Interviewer: One valine on a strand of the target, a DUF1840 domain-containing protein from Burkholderiaceae, meets both a strand and a helix of our 89-residue minibinder.

The target sequence is: MLVKFHSNATPDVVMLRDLAGYLLGIIGKRIGSRGVILHDEVGTAIDRLETVLKEDERIAYEHGAVYHPLSRTAEPSGMGLQSRALPFLDMLREARRKDADIIWSA

The starting binder is: SSEELIEAVARRLGAEVVEVIEEDGVKYVLARRDGYYFSFAARGNKYIHLSDMARSRRNARELLRLFMEFLRRVGFIAEGSSAVLEVLQ

Here is the predicted structure of the unmutated complex.
Amino acid sequence: MLVKFHSNATPDVVMLRDLAGYLLGIIGKRIGSRGVILHDEVGTAIDRLETVLKEDERIAYEHGAVYHPLSRTAEPSGMGLQSRALPFLDMLREARRKDADIIWSA
Amino acid sequence: SSEELIEAVARRLGAEVVEVIEEDGVKYVLARRDGYYFSFAARGNKYIHLSDMARSRRNARELLRLFMEFLRRVGFIAEGSSAVLEVLQ
């Protein structure tokens, strides 16, 4: 099941619900059928996501991909969270820069 | 043109275009970078990125089918600022 994220600042990003739920959880949101990341929440969301992605990258480097919580849900072999999260993180960065909201729906 | 957009997006992402499927004015692109396959969809000067990737072409095509079915259902164009107000209400 797929979820679509939209902002006037960037191209849309679509992802599987498991990935979307994980990324939204990091930034303090619950996935639901739809939702919003307000422009004034975006800076905090970026900080939270970057922190988790840095730690995830360090753990992956030290322990291999098997340790990653999402390594088995989206692809069984070895793709790091950072690569899969990059389009969403770029969306947050552009929304911050352009003072735009982000919405999602499933 | 959407063909120019596809080439520009692939170049920016450092990716090779593997396959393009057109449906209802939307071009769905399967791309490959560094041993991973991913997809995006293009219409006019806009594109939508699928964040999920696959190591195999088979799994990537399964993701692409889900992506095509999803966009067929919800539409290519997402709501703008007015949709934010609707979500809040």

Designer: That is the target's Val14. The binder's His49 and Ser51 form backbone hydrogen bonds with it, and hydrophobic side chains gather around it. All structures and outcomes here are computed predictions, untested by experiment.

Interviewer: Every mutation is in the binder, and the baseline is the best design so far. How do phenylalanine 67 to tryptophan and glycine 80 to leucine fare?

Designer: The variant probably falls far short of the baseline. Phe67, on the second helix, rests against the target's Val14, while loop residue Gly80 grazes the target's His6 and Ile103. No reliable complex emerges afterward; added bulk at either position could be responsible.

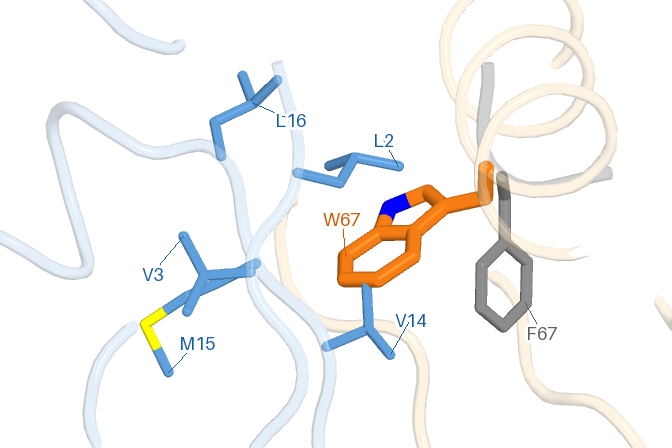
Phenylalanine 67 to tryptophan, overlaid on the earlier pose near target Leu2 and Val14, with the old side chain gray, the new orange and target residues blue. Throughout, dashed lines are the polar contacts of just the one model drawn; the description keeps to bonds found in a majority of the models.

Interviewer: Serine 51 to alanine with glutamate 79 to threonine: stronger or weaker?

Designer: Stronger, by prediction, and both mutations carry forward. Ala51, just past the fourth strand, keeps its bond to target Val14 and contact with Met15, and adds Pro87, nonpolar company that may suit a methyl group. Loop position 79 loses a backbone hydrogen bond to target His6.

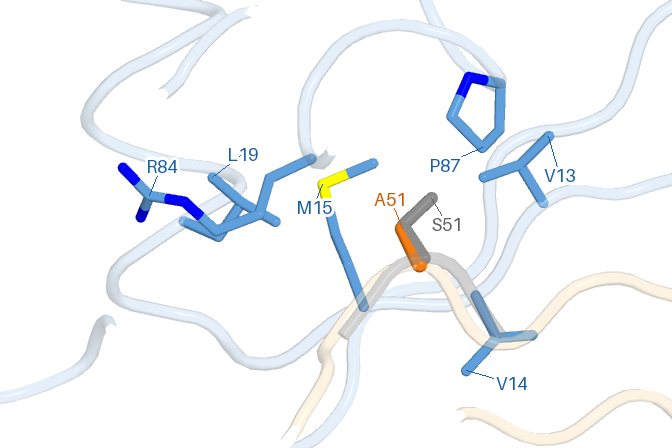
Serine 51 to alanine, beside target Val14, Met15 and Pro87.

Interviewer: Is aspartate 52 to isoleucine with phenylalanine 67 to leucine worth it?

Designer: Probably not; predicted binding falls sharply, with no dependable placement. Loop residue Asp52 hydrogen-bonds to the backbone of target Leu16, which isoleucine's side chain cannot do. Losing the ring against target Val14 may also matter.

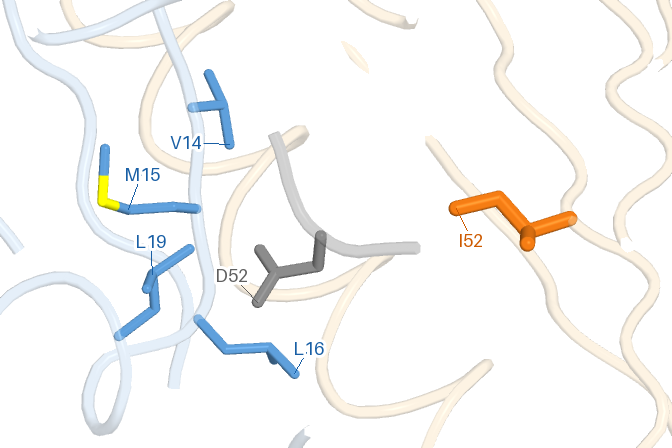
Aspartate 52 to isoleucine, overlaid on the earlier pose near target Met15 and Leu16.

Interviewer: True or false: leucine 50 to phenylalanine with leucine 66 to phenylalanine loosens binding.

Designer: True, it is predicted to bind less tightly. On the fourth strand, Phe50 extends from target Val14 to Leu2 and Met15, while helix position 66 only brushes target Leu2 either way. The binder's Met53 loses target Arg84. These contacts do not settle which mutation costs more.

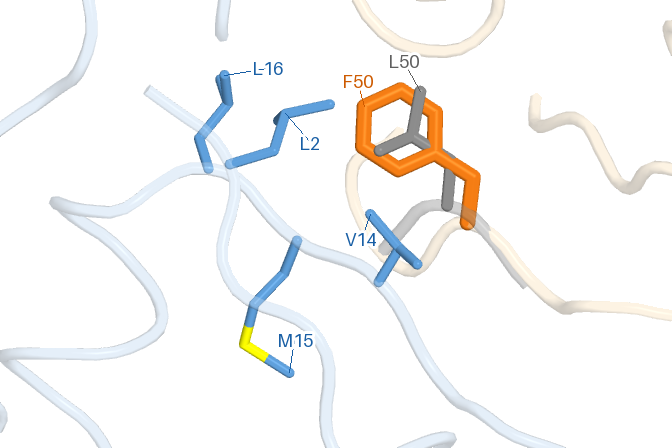
Leucine 50 to phenylalanine, beside target Leu2, Val14 and Met15.

Interviewer: Up, down or flat after tyrosine 36 to tryptophan and phenylalanine 70 to isoleucine?

Designer: Far down in the prediction, with the binder's placement uncertain. Tyr36, on the third strand, lies against target Met79, and Phe70, on the second helix, covers target Leu2, Lys4 and Val14. Isoleucine may cover that patch poorly, or tryptophan may crowd the target's loop.

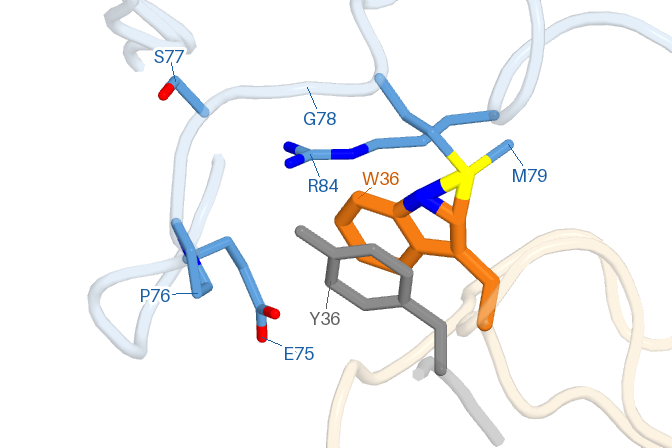
Tyrosine 36 to tryptophan, near target Gly78, Met79 and Arg84.

Interviewer: How does aspartate 52 to asparagine with glycine 80 to proline compare?

Designer: It probably matches the baseline, which stays. Asn52, similar in size and still polar, preserves the hydrogen bond to target Leu16 and adds one to Glu75, so the negative charge seems dispensable. Position 80 loses only a faint touch on target Asn8.

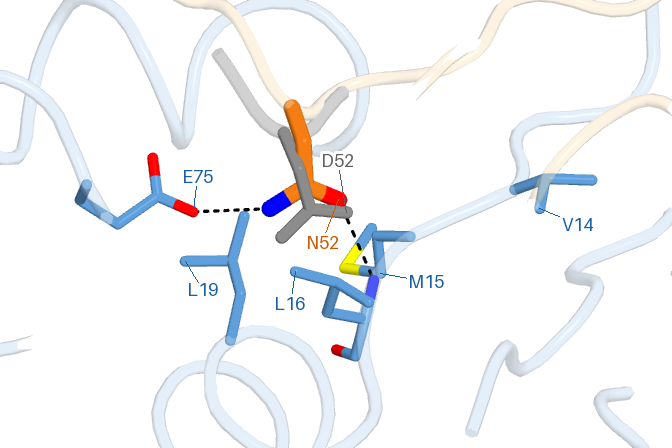
Aspartate 52 to asparagine, near target Met15, Leu16 and Glu75.

Interviewer: Does leucine 50 to lysine with leucine 63 to phenylalanine make a stronger binder or a weaker one?

Designer: A much weaker one is predicted, without a convincing complex. Lysine brings a charge where Leu50 meets the target's hydrophobic Val14, plausibly an expensive burial. Enlarging Leu63, on the second helix against target Leu16, could contribute too.

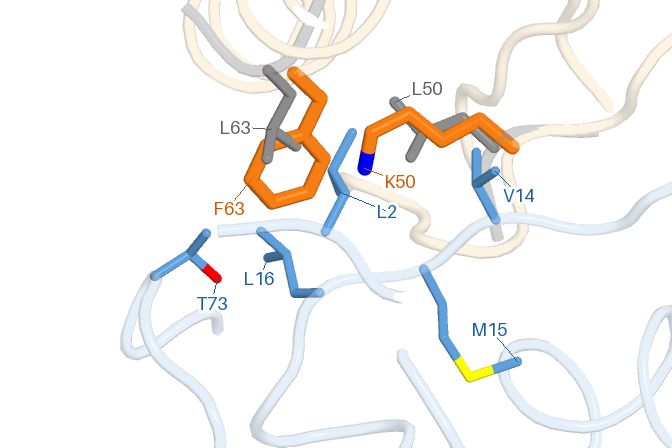
Leucine 50 to lysine and leucine 63 to phenylalanine, near target Val14 and Leu16.

Interviewer: Would phenylalanine 67 to methionine with phenylalanine 70 to glutamate pay off?

Designer: Probably not; binding is expected to fall. Both new side chains contact target Leu2, but neither holds Val14, and position 70 also loses target Lys4 despite its now opposite charge. That suggests this patch prefers hydrophobic cover.

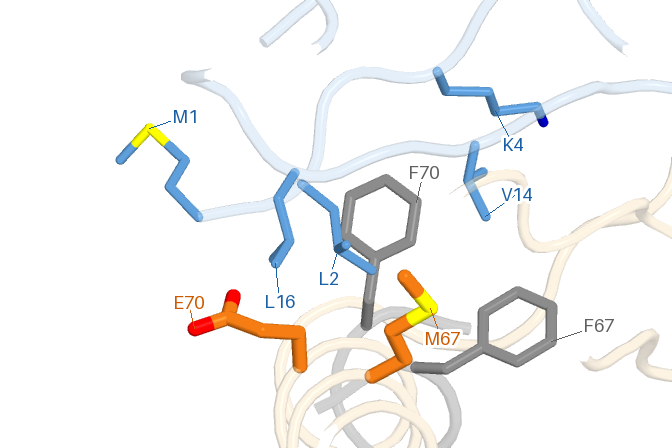
Phenylalanine 67 to methionine and phenylalanine 70 to glutamate, near target Leu2, Lys4 and Val14.

Interviewer: True or false: aspartate 52 to phenylalanine with glycine 80 to glutamine weakens binding.

Designer: True, and by a large predicted margin. Position 52 gives up target Met15 and Leu16, hydrogen bond included, and Gln80 finds no lasting partner. The binder's Leu63 also leaves target Leu16, although Phe67 gains target Leu2 and Met15. The loosened hold around Leu16 may explain the drop.

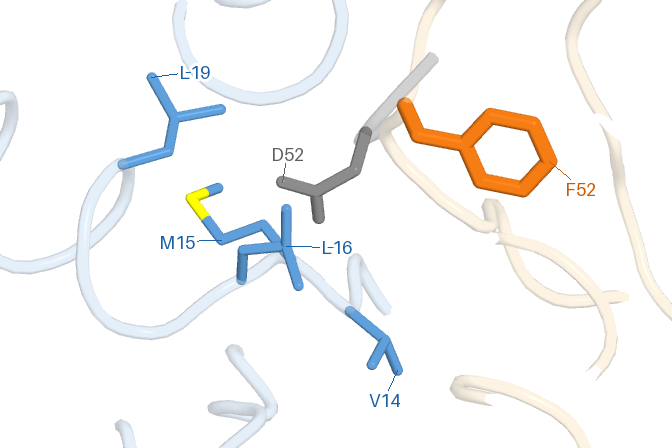
Aspartate 52 to phenylalanine, near target Met15, Leu16 and Leu19.

Interviewer: Isoleucine 77 to proline, with threonine 79 back to glutamate: up, down or flat?

Designer: Flat, as modelled, so neither is kept. Position 77 trades a glancing contact with target Lys4 for one with Asp12, and position 79 drifts from target His6 and Asn8. This hints that Ala51 drives the earlier gain, though the proline clouds the comparison.

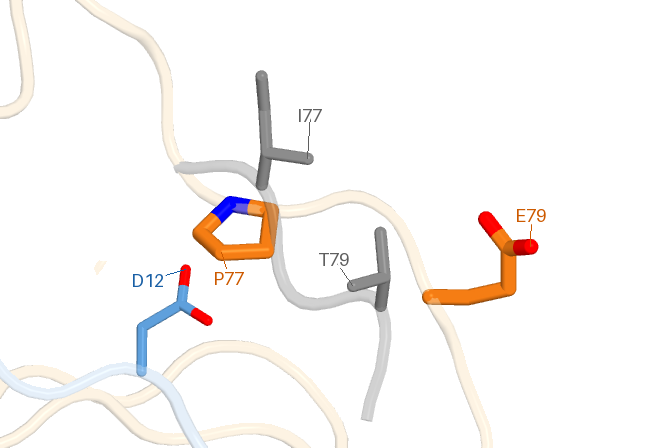
Isoleucine 77 to proline and threonine 79 to glutamate near target Asp12, with the old binder overlaid on the new pose.

Interviewer: How do you rate leucine 50 to phenylalanine with isoleucine 77 to glutamine?

Designer: It probably outperforms the baseline, and both are kept. Phe50 again spans target Leu2, Val14 and Met15, and the binder's Met53 again loses target Arg84. Gln77, like isoleucine, only skims target Lys4. Since the same contact changes accompany opposite outcomes, the partner mutation seems to matter: Phe66 may hurt, Gln77 may help, or both.

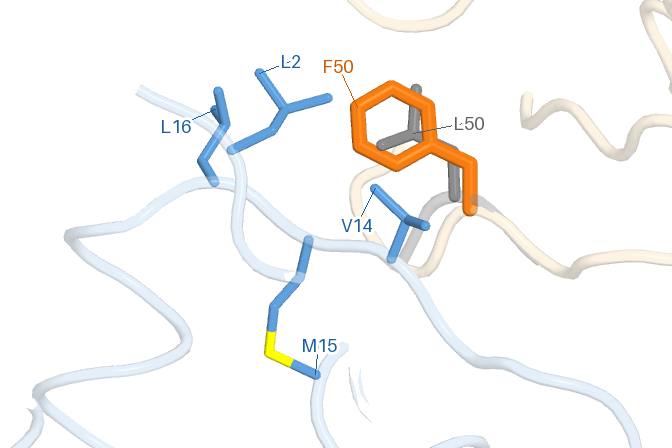
Leucine 50 to phenylalanine, among target Leu2, Val14, Met15 and Leu16.

Interviewer: Stronger or weaker with alanine 51 to valine and phenylalanine 70 to valine?

Designer: Far weaker, by prediction, and no trustworthy arrangement appears. A valine at 70 is probably too short to span target Leu2, Lys4 and Val14. Position 51 also grows beside target Met15 and Pro87, and this variant alone cannot separate the effects.

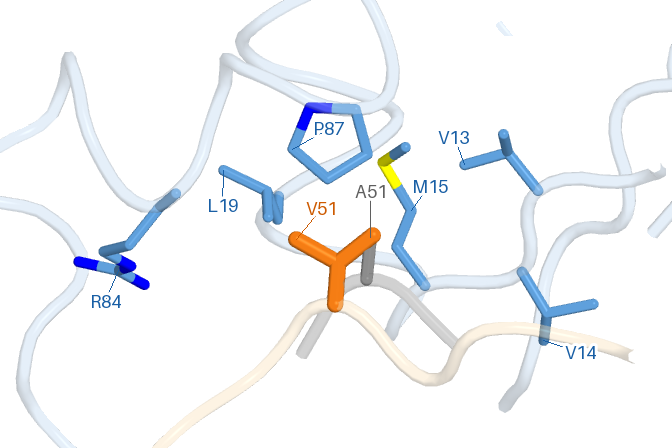
Alanine 51 to valine, near target Val14, Met15 and Pro87.

Interviewer: Is isoleucine 48 to tyrosine with alanine 54 to leucine worthwhile?

Designer: Probably not; a steep loss is predicted, leaving the complex unresolved. Ile48, on the fourth strand, sits against target Asp12, and loop residue Ala54 just reaches target Met79. Both replacements are larger, so crowding is possible, but the contacts cannot confirm it.

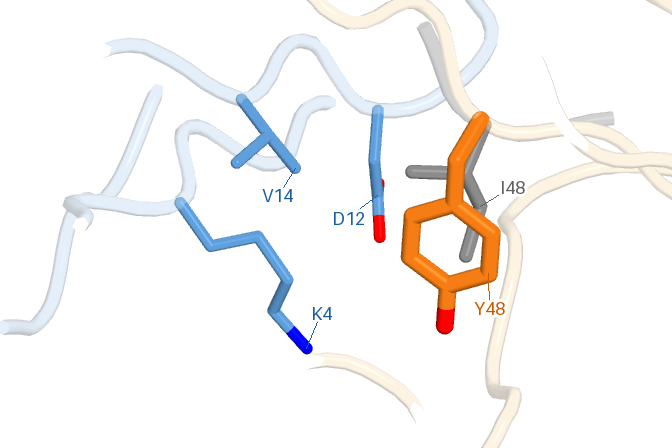
Isoleucine 48 to tyrosine, near target Lys4, Asp12 and Val14.

Interviewer: True or false: tyrosine 47 to methionine with phenylalanine 70 to tyrosine binds less tightly.

Designer: False; predicted binding is roughly equal, and the baseline stands. Strand residue Met47 still meets target Pro11, and Tyr70 retains target Leu2, Lys4 and Val14, suggesting either ring serves. The binder's His49 swaps target Pro87 for Val13, and its Arg55 gains a backbone hydrogen bond to target Glu75.

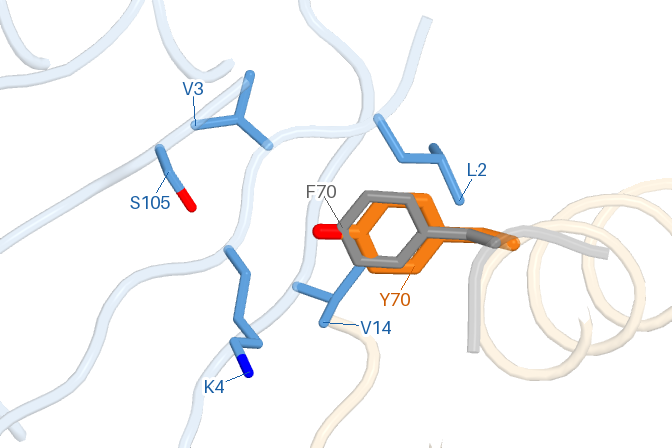
Phenylalanine 70 to tyrosine, beside target Leu2, Lys4 and Val14.

Interviewer: Up, down or flat for arginine 55 to lysine with valine 87 to leucine?

Designer: Flat is the expectation, so neither carries forward. Loop position 55 shifts from target Pro76 to Glu75. On the third helix, Leu87 keeps target Arg34 and Gly35 but loses Val36. Both mutations conserve their chemistry, which may explain the tolerance.

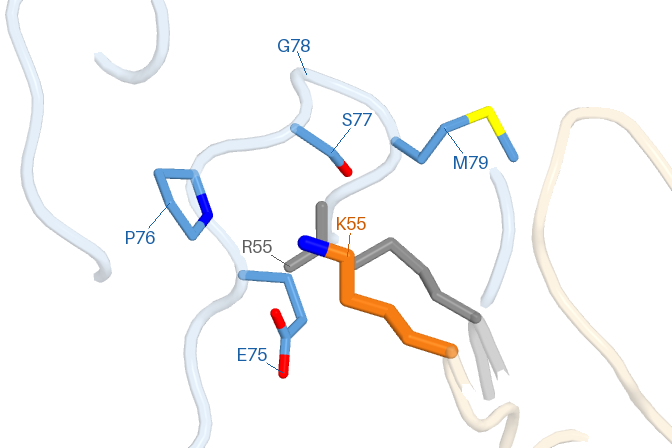
Arginine 55 to lysine, near target Glu75 and Pro76.

Interviewer: How does alanine 51 to valine with asparagine 59 to arginine measure up?

Designer: It probably beats the baseline, and replaces it. Val51 keeps alanine's contacts with target Val14, Met15 and Pro87, perhaps filling the space better. The binder's Ile48 regains target Val14, and its Phe70 regains target Val3. Position 59, on the second helix, has no persistent target contact either way, though an indirect effect is possible. Val70 now looks the likelier cause of the earlier double-valine loss.

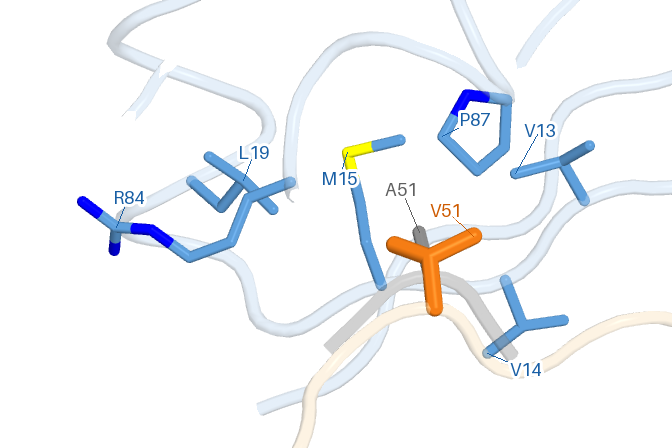
Alanine 51 to valine, beside target Val14, Met15, Leu19 and Pro87.

Interviewer: Which design ranks highest overall?

Designer: That one, carrying Phe50, Val51, Arg59, Gln77 and Thr79. It is predicted to bind far better than the start, with a confidently modelled interface.

Its sequence is: SSEELIEAVARRLGAEVVEVIEEDGVKYVLARRDGYYFSFAARGNKYIHFVDMARSRRRARELLRLFMEFLRRVGFQATGSSAVLEVLQ

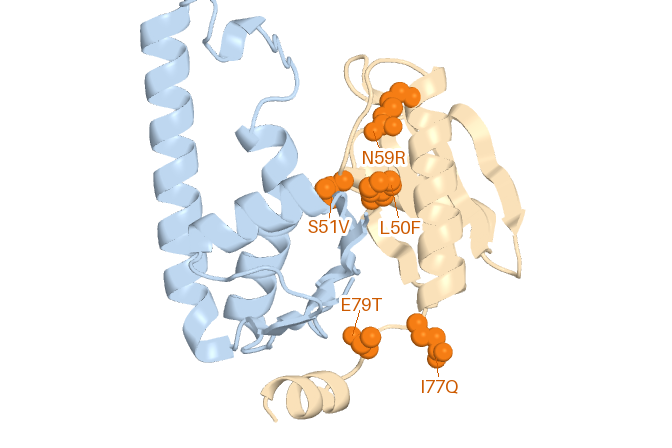
The whole final complex, with the target pale blue, the binder pale orange and side chains that differ from the start as orange spheres.

Interviewer: What does this target want from a binder?

Designer: The predictions favor backbone pairing from binder positions 49 and 51 to the target's Asp12 and Val14, surrounded by hydrophobic side chains. On the binder, that means phenylalanine or leucine at 50, a small nonpolar residue at 51, phenylalanine at 67, and phenylalanine or tyrosine at 70. Aspartate or asparagine at 52 supplies the hydrogen bond to target Leu16, with the binder's Leu63 alongside. Binder positions 47, 55, 77, 79 and 87 appear more forgiving.

The predictions disfavor charge at 50 or 70, losing the rings at 67 and 70, hydrophobic replacements at 52, and possibly extra bulk at 66. Because the mutations come in pairs, each of these preferences remains an inference.